Researcher: The target is NADH dehydrogenase [ubiquinone] 1 alpha subcomplex subunit 2 from Apinae: MAAIKFGPQLKELRILLCQTSKSSQGVRDFIKQQYVPLKRSNPQFPVLIRECSDTEPVLYARYELGVEHRVSLQNLKSEEILKCIQELATSKPK

The starting design is a 65-residue minibinder: EEVFEFSLGAVKARLVRRGNRVRLYLSAGKEILPILMEVSLETAIKYARDLLEMFKEYYEEEQNQ

Predicted structure:
């Protein structure tokens, strides 16, 4: 997978997960396995990791002009989550 | 404000808790990676250990090239 570079359109990512549920296991694996290289490629880009009890894991991507995308991470594997992030990083909001 | 530090070879982790936010700084040489979390302190320490191990693997691989 090519290194992900966040463009100027994307302003913030927020990753919400549960520490214990099966539906968040992929997000927990993603943080352990994929997060370091992602941050190394984008050290100044704000990403928030937030735990919530009994919640569906979700990714929020905030763009210019207040546009925000929400992507469910429920039951996704670590590699699938990385692909979601790559797609959000290269998408241009309408 | 609470501060935790731990090292693994040439890489370091510094975890600074302020209210409900935790900033984790992974460093090696001149590189510093800031990571922002809203998690419990116990969870932040677990993540810090996991992330420091991964960061060490990348750093050591680069030093062995």
């Amino acid at each position: 997978m090519a290194a992900i570079k966040f463009g100027p359109q994307l302003k913030e990512l927020r990753i919400l997960l549960c520490q214990t549920s099966k539906s968040s296991q992929g997000v927990r694996d993603f943080i352990k396995q994929q997060y370091v290289p992602l941050k190394r490629s984008n050290p100044q880009f704000p990403v928030l990791i937030r735990e919530c009890s009994d919640t569906e894991p979700v990714l929020y991507a905030r763009y210019e002009l207040g546009v925000e995308h929400r992507v469910s991470l429920q039951n996704l594997k670590s590699e699938e989550i990385l692909k979601c992030i790559q797609e959000l990083a290269t998408s241009k909001p309408k | 404000e609470e501060v935790f530090e731990f090292s693994l070879g040439a890489v370091k982790a510094r975890l600074v808790r302020r209210g409900n936010r935790v900033r984790l700084y992974l460093s090696a040489g001149k590189e510093i990676l800031p990571i922002l979390m809203e998690v419990s302190l116990e969870t932040a320490i677990k993540y810090a250990r996991d992330l420091l191990e991964m960061f060490k693997e990348y750093y050591e691989e680069e030093q062995n090239q």

What does the site look like?

Modeller: The binder's fourth strand pairs with a target strand, its Leu36 and Glu38 making backbone hydrogen bonds to target Ile49, and Glu38 also to target Glu51. The binder's helix covers target Ile31, Val36 and Pro37. Binder Glu31 and Glu62 form salt bridges with target Arg40, as Glu38 does with target Arg50. All structures and outcomes here are computed, not measured. Each candidate carries mutations of the template, the best binder so far, and is compared with it.

Researcher: What would you anticipate for binding from E31P/M54D?

Modeller: A large predicted decline. No reliable pose emerges, so the cause is uncertain. Proline removes the charge that pairs with target Arg40 and suits strands poorly, while aspartate puts a charge where methionine rests against target Gln33 and Val36.

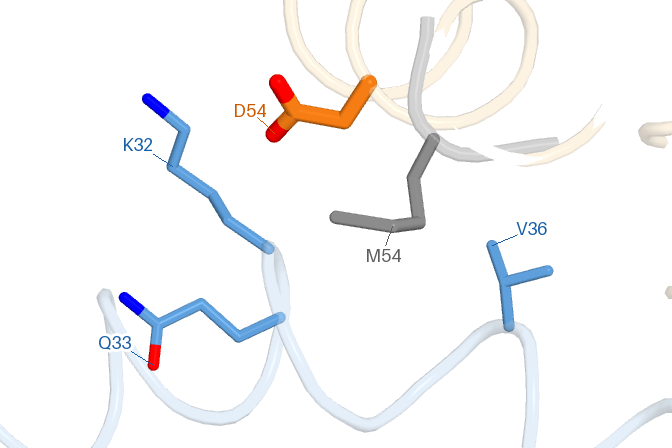
M54D is shown near target Lys32, Gln33 and Val36, with the old side chain gray, the new one orange and target residues blue. Throughout, dashed lines are the polar contacts of just the one model drawn; a bond that most other predictions lack is treated as absent in the text.

Researcher: Is N20R/D50I positive, negative or null for affinity?

Modeller: Positive, as predicted, and it becomes the template. Binder loop position 20 has no lasting target contact before or after. On the helix, isoleucine lies against target Lys32 as aspartate does. It may suit the lysine's hydrocarbon stem, but the contacts don't explain the gain.

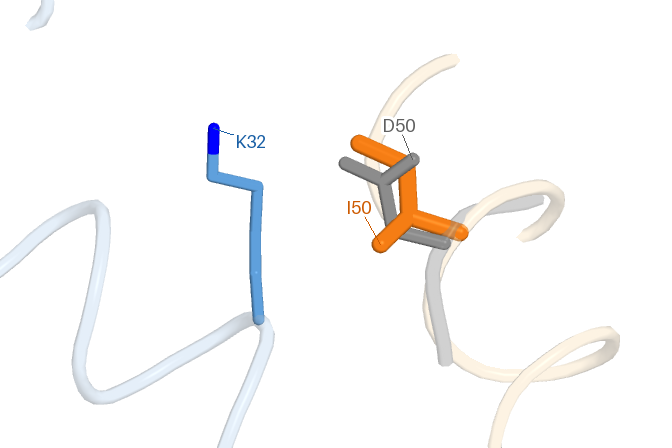
D50I is shown beside target Lys32.

Researcher: Gain, loss or no change from I35T/L36K?

Modeller: A predicted loss. These strand positions still touch target Tyr35 and Leu48 respectively, and the backbone bond to target Ile49 survives, though binder Leu33 leaves target Pro43. More polar side chains probably match those hydrophobic partners less well.

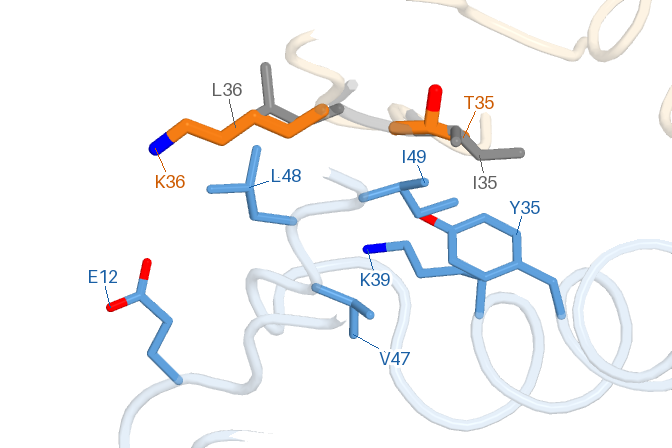
I35T/L36K is shown with target Tyr35, Leu48 and Ile49.

Researcher: How do you rate L33K/F55Y for binding?

Modeller: Harmful, by prediction. Binder Leu33 lies against target Lys39, Arg40 and Pro43, and binder Phe55 against target Val36 and Arg40. In a shifted pose, the lysine hydrogen-bonds to target Gln44, and the tyrosine to target Lys39 and the Pro43 backbone. Those bonds apparently cannot repay the lost packing and binder Glu31's lost salt bridge.

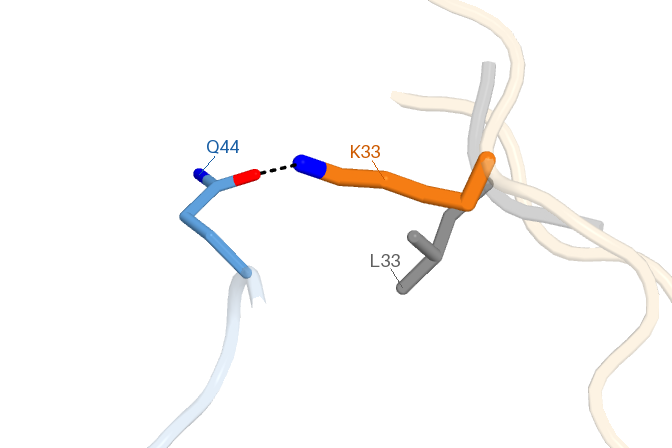
L33K is shown with target Gln44, the old binder overlaid on the new pose.

Researcher: Does M54W/E62W help, hurt or make no difference?

Modeller: It is predicted to hurt badly. Binder Trp54 touches target Val36 and Arg40, giving up target Lys32 and Gln33, while position 62 loses its salt bridge. Binder Leu51 also leaves target Ile31 and Val36, suggesting that the added bulk unseats the helix.

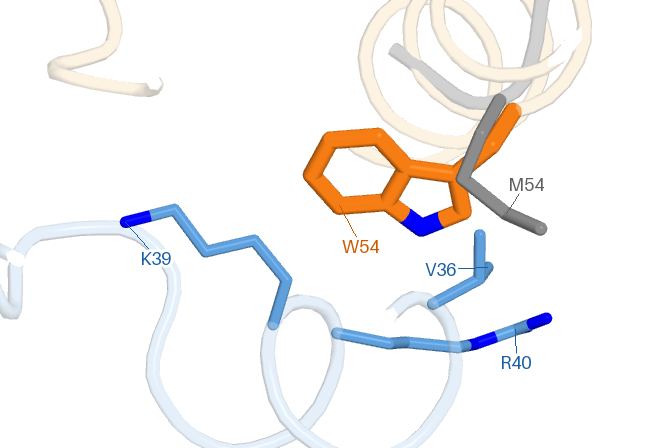
M54W is shown with target Val36, Lys39 and Arg40, the old binder overlaid on the new pose.

Researcher: How does P34I/E38H fare against the template?

Modeller: Far worse in the prediction. Binder Ile34 gains a backbone hydrogen bond to target Lys39. Binder His38 keeps the strand pairing, but loses the salt bridge to target Arg50 and contact with target Leu48. The missing negative charge is a plausible cause.

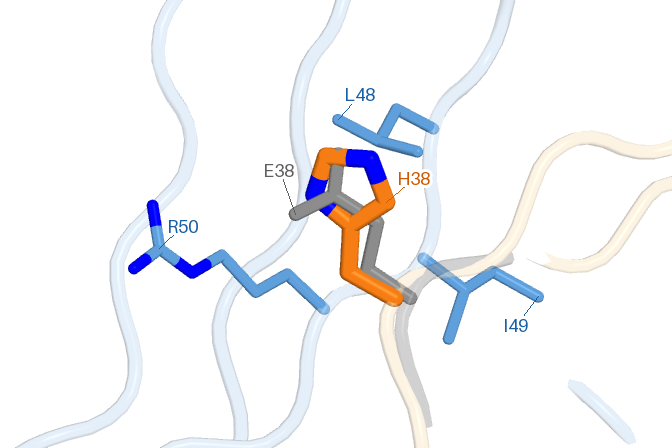
E38H is shown with target Leu48, Ile49 and Arg50.

Researcher: What would you expect from E31D/E38D?

Modeller: A steep decline in predicted binding. Both strand residues stay acidic but become shorter. Binder Asp31 no longer reaches target Arg40, and binder Asp38 still pairs with target Arg50 but leaves target Leu48. Reach seems to matter as well as charge.

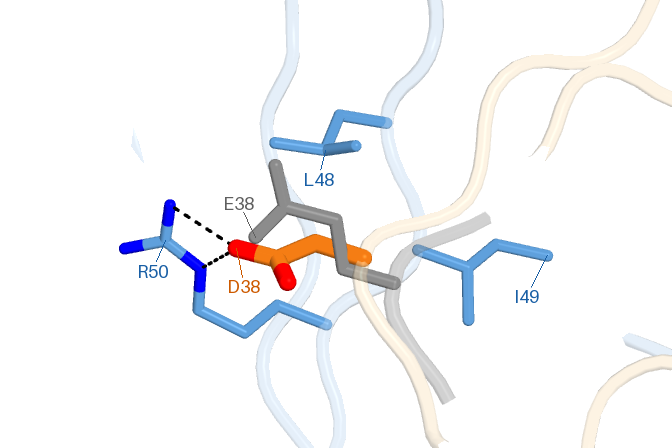
E38D is shown with target Leu48, Ile49 and Arg50.

Researcher: Positive, negative or null for M37L/M54D?

Modeller: Negative for computed affinity. On the strand, leucine keeps methionine's contact with target Ile49. On the helix, aspartate retains target Val36 but loses target Lys32 and Gln33. A carboxylate against valine may be costly, although the two mutations aren't separated.

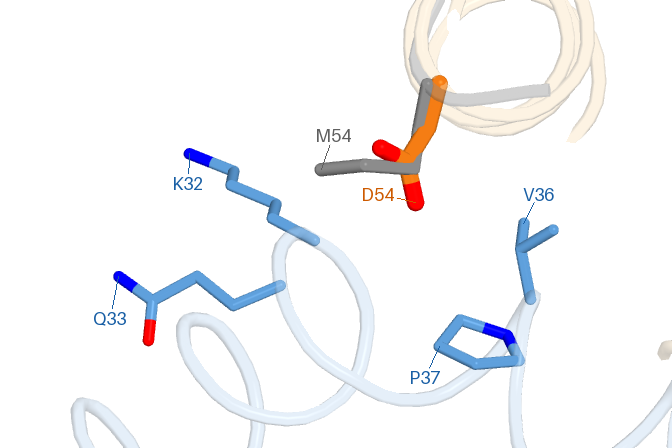
M54D is shown with target Lys32, Gln33, Val36 and Pro37.

Researcher: Is L26F/S40G a gain, a loss or no change?

Modeller: A modelled loss. Position 26, on the binder's third strand, loses its glancing contact with target Val36. Binder Gly40 keeps the backbone bond to target Glu51 but may loosen the loop. The fourth strand also loses packing against target Tyr35, Arg40 and Leu48, so the effect may be indirect.

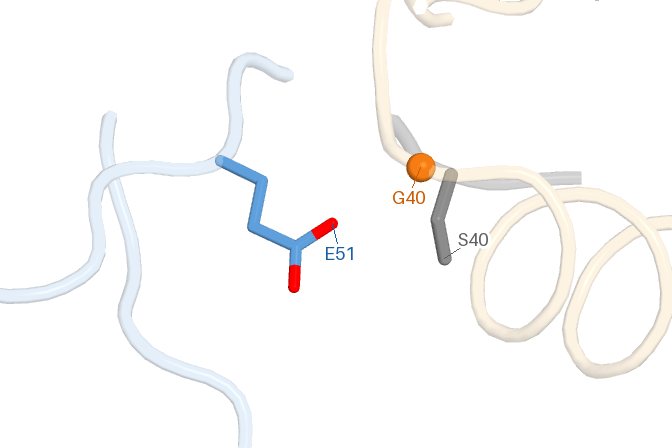
S40G is shown beside target Glu51.

Researcher: How would you rate P34I/E38V?

Modeller: Very harmful to predicted binding, with no dependable pose to inspect. Binder Pro34 only grazes target Lys39 and Pro43, whereas valine at 38 cannot replace the salt bridge to target Arg50. That echoes the histidine candidate, but both carry P34I, which could share the blame.

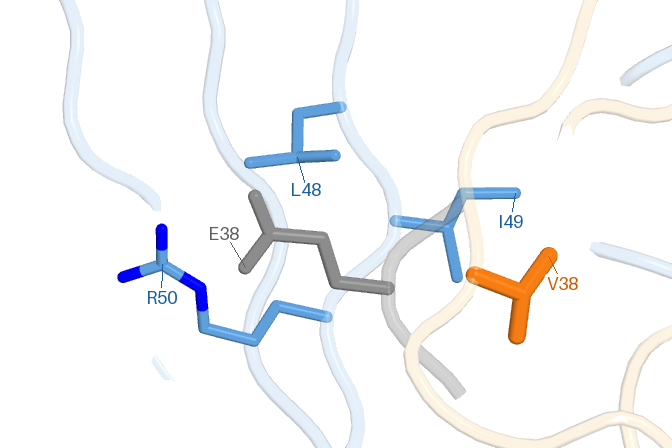
E38V is overlaid on the template's pose with target Leu48, Ile49 and Arg50.

Researcher: P34M/L51F: helps, hurts or neutral?

Modeller: It hurts, in the model. Binder Phe51 keeps leucine's partners, target Ile31 and Val36, and binder Met34 finds target Tyr35. However, the binder shifts, and its Glu31 and Leu33 both lose target Arg40. New backbone hydrogen bonds seem insufficient compensation.

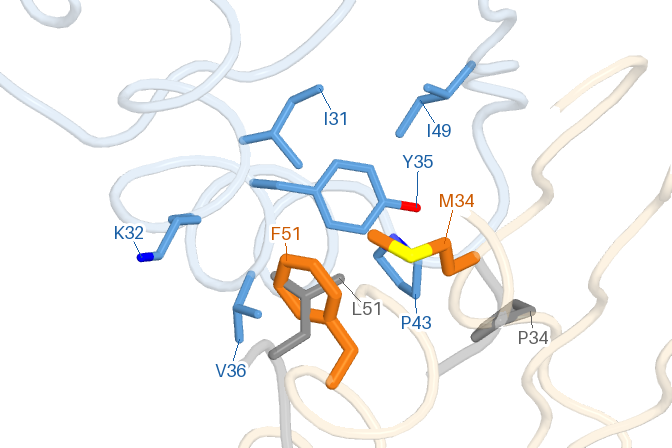
P34M/L51F is shown with target Ile31, Tyr35, Val36 and Pro43.

Researcher: How does E31I/V39E compare with the template?

Modeller: It is predicted to fare much worse, and its placement is uncertain. Isoleucine cannot form the salt bridge to target Arg40. In the loop, glutamate replaces a valine that touches target Glu51, so like charges may repel.

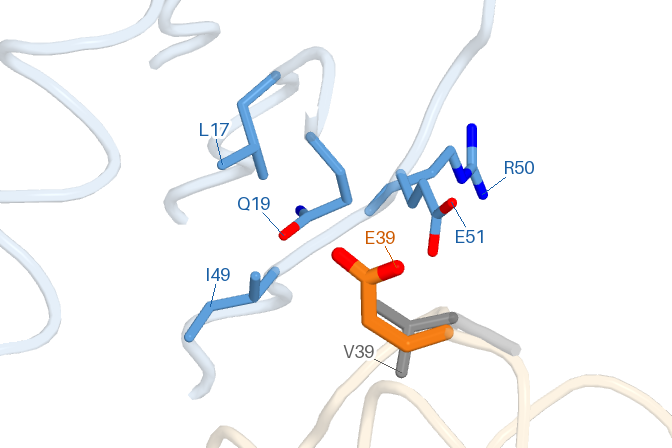
V39E is overlaid on the template's pose near target Ile49, Arg50 and Glu51.

Researcher: What outcome would you anticipate from V39A/I50E?

Modeller: A predicted improvement, making this the template. Alanine only brushes target Glu51, which now takes a salt bridge and a backbone hydrogen bond from binder Arg20, while losing hydrogen bonds from binder Ser40 and Thr43. The smaller residue may make room for that exchange. Binder Glu50 still lies against target Lys32, with complementary charge but no salt bridge.

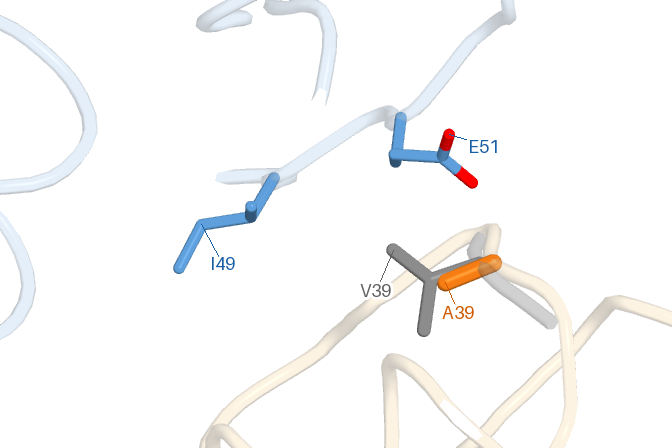
V39A is shown with target Ile49 and Glu51.

Researcher: Would you call Y47H/Y58E positive, negative or null?

Modeller: Positive for predicted affinity, and both helix mutations join the template. Histidine keeps contact with target Ile31 but loses tyrosine's hydrogen bond to target Gln19. Glutamate stays against target Pro37 and adds a salt bridge to target Arg40, a plausible source of the gain, though it isn't isolated.

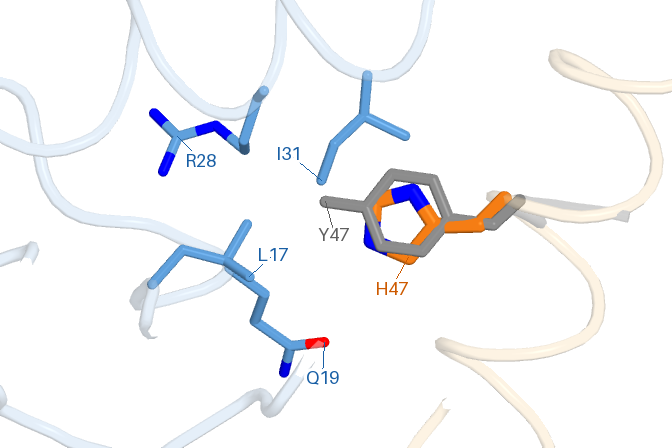
Y47H is shown with target Leu17, Gln19, Arg28 and Ile31.

Researcher: Gain, loss or no change from M54D/E58Y?

Modeller: A large computed loss. Restoring tyrosine keeps contact with target Pro37 but removes that salt bridge to target Arg40. Aspartate again touches only target Val36, losing target Gln33. Both changes may contribute.

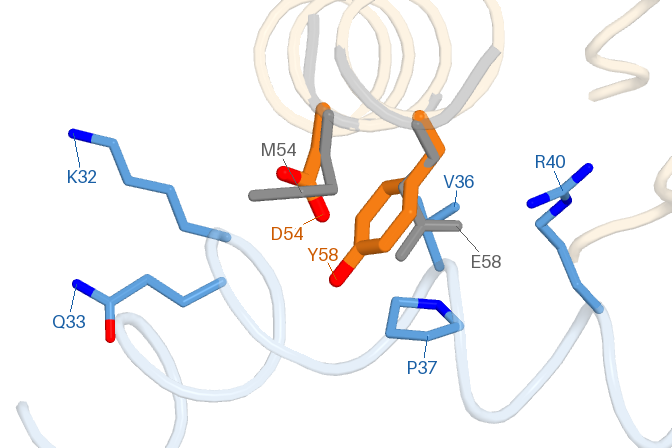
M54D/E58Y is shown with target Gln33, Val36, Pro37 and Arg40.

Researcher: How does L33Q/F55L rate for binding?

Modeller: Strongly harmful, by prediction, and no convincing pose appears. Glutamine makes the strand residue beside target Lys39, Arg40 and Pro43 polar, and leucine removes the ring over target Val36 and Arg40. As with L33K/F55Y, disturbing this hydrophobic pair seems costly.

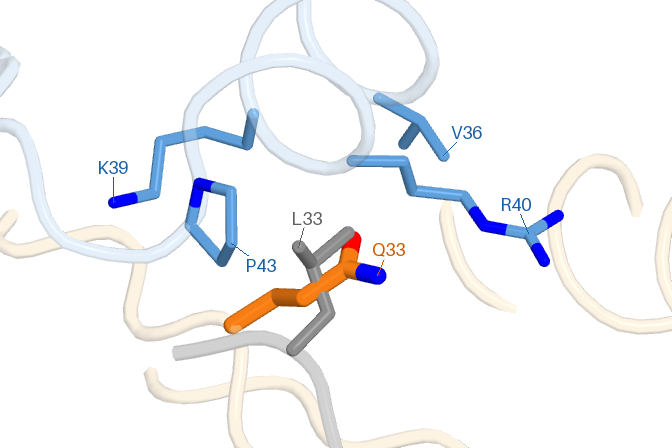
L33Q is shown with target Val36, Lys39, Arg40 and Pro43.

Researcher: Does H47F/M54S help or hurt, or is it neutral?

Modeller: It is about neutral in the prediction, so the template stays. Phenylalanine keeps target Ile31 and adds target Leu17, while serine keeps target Val36 and loses target Gln33. The effects may cancel, or binder position 54 may tolerate a small uncharged residue.

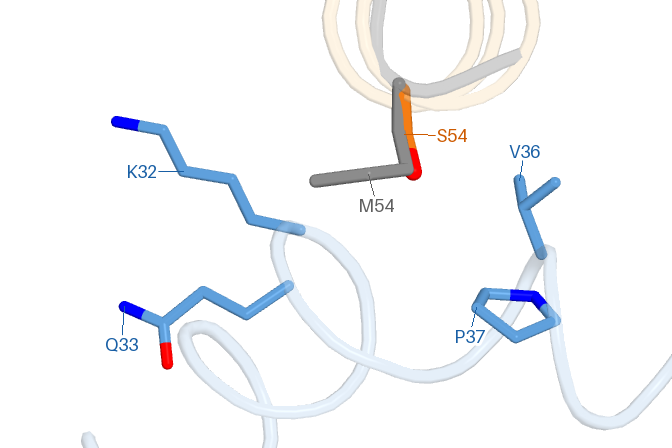
M54S is shown with target Lys32, Gln33, Val36 and Pro37.

Researcher: How does E31K/E58D fare?

Modeller: Far worse, as modelled. Both positions lose their salt bridges to target Arg40. Lysine reverses the charge and has no stable target contact, while aspartate touches the arginine but seems too short to pair with it.

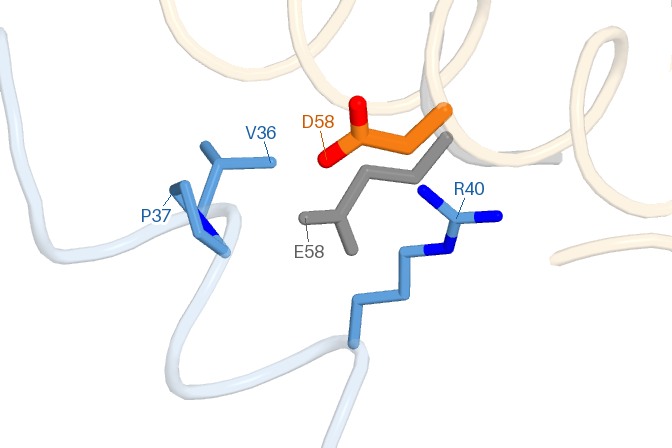
E58D is shown with target Val36, Pro37 and Arg40, the old binder overlaid on the new pose.

Researcher: Which design is best overall?

Modeller: The one carrying N20R/V39A/Y47H/D50E/Y58E, predicted to bind far better than the start: EEVFEFSLGAVKARLVRRGRRVRLYLSAGKEILPILMEASLETAIKHARELLEMFKEEYEEEQNQ

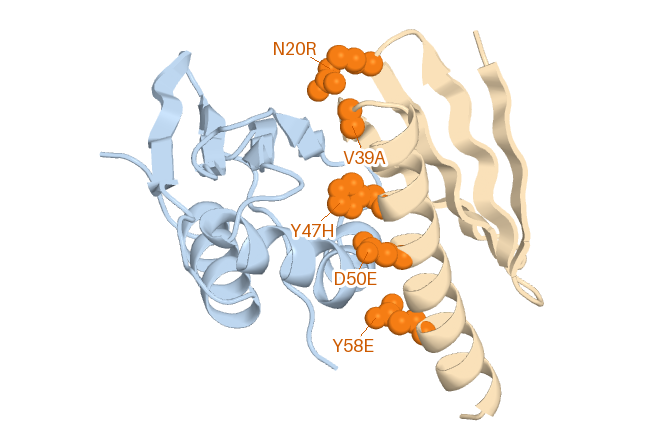
The final complex has the target pale blue, the binder pale orange and the side chains that differ from the start as orange spheres.

Researcher: What does this target want from a binder?

Modeller: Mutations come in pairs here, so single-position preferences are inferences. The predictions favor a strand paired through binder positions 36 and 38 with target Ile49 and Glu51. They also favor complementary charges: binder glutamates at 31, 58 and 62 around target Arg40, binder Glu38 at target Arg50, and binder Arg20, together with a small residue at 39, at target Glu51.

For packing, they favor hydrophobic binder Leu33, Ile35, Leu51 and Phe55 over the target surface from Ile31 to Pro43, with Met54 beside them and a ring at binder position 47. They disfavor shortening or replacing the bridging glutamates, making the strand's hydrophobic residues polar, and putting glutamate at binder position 39 or aspartate or tryptophan at 54.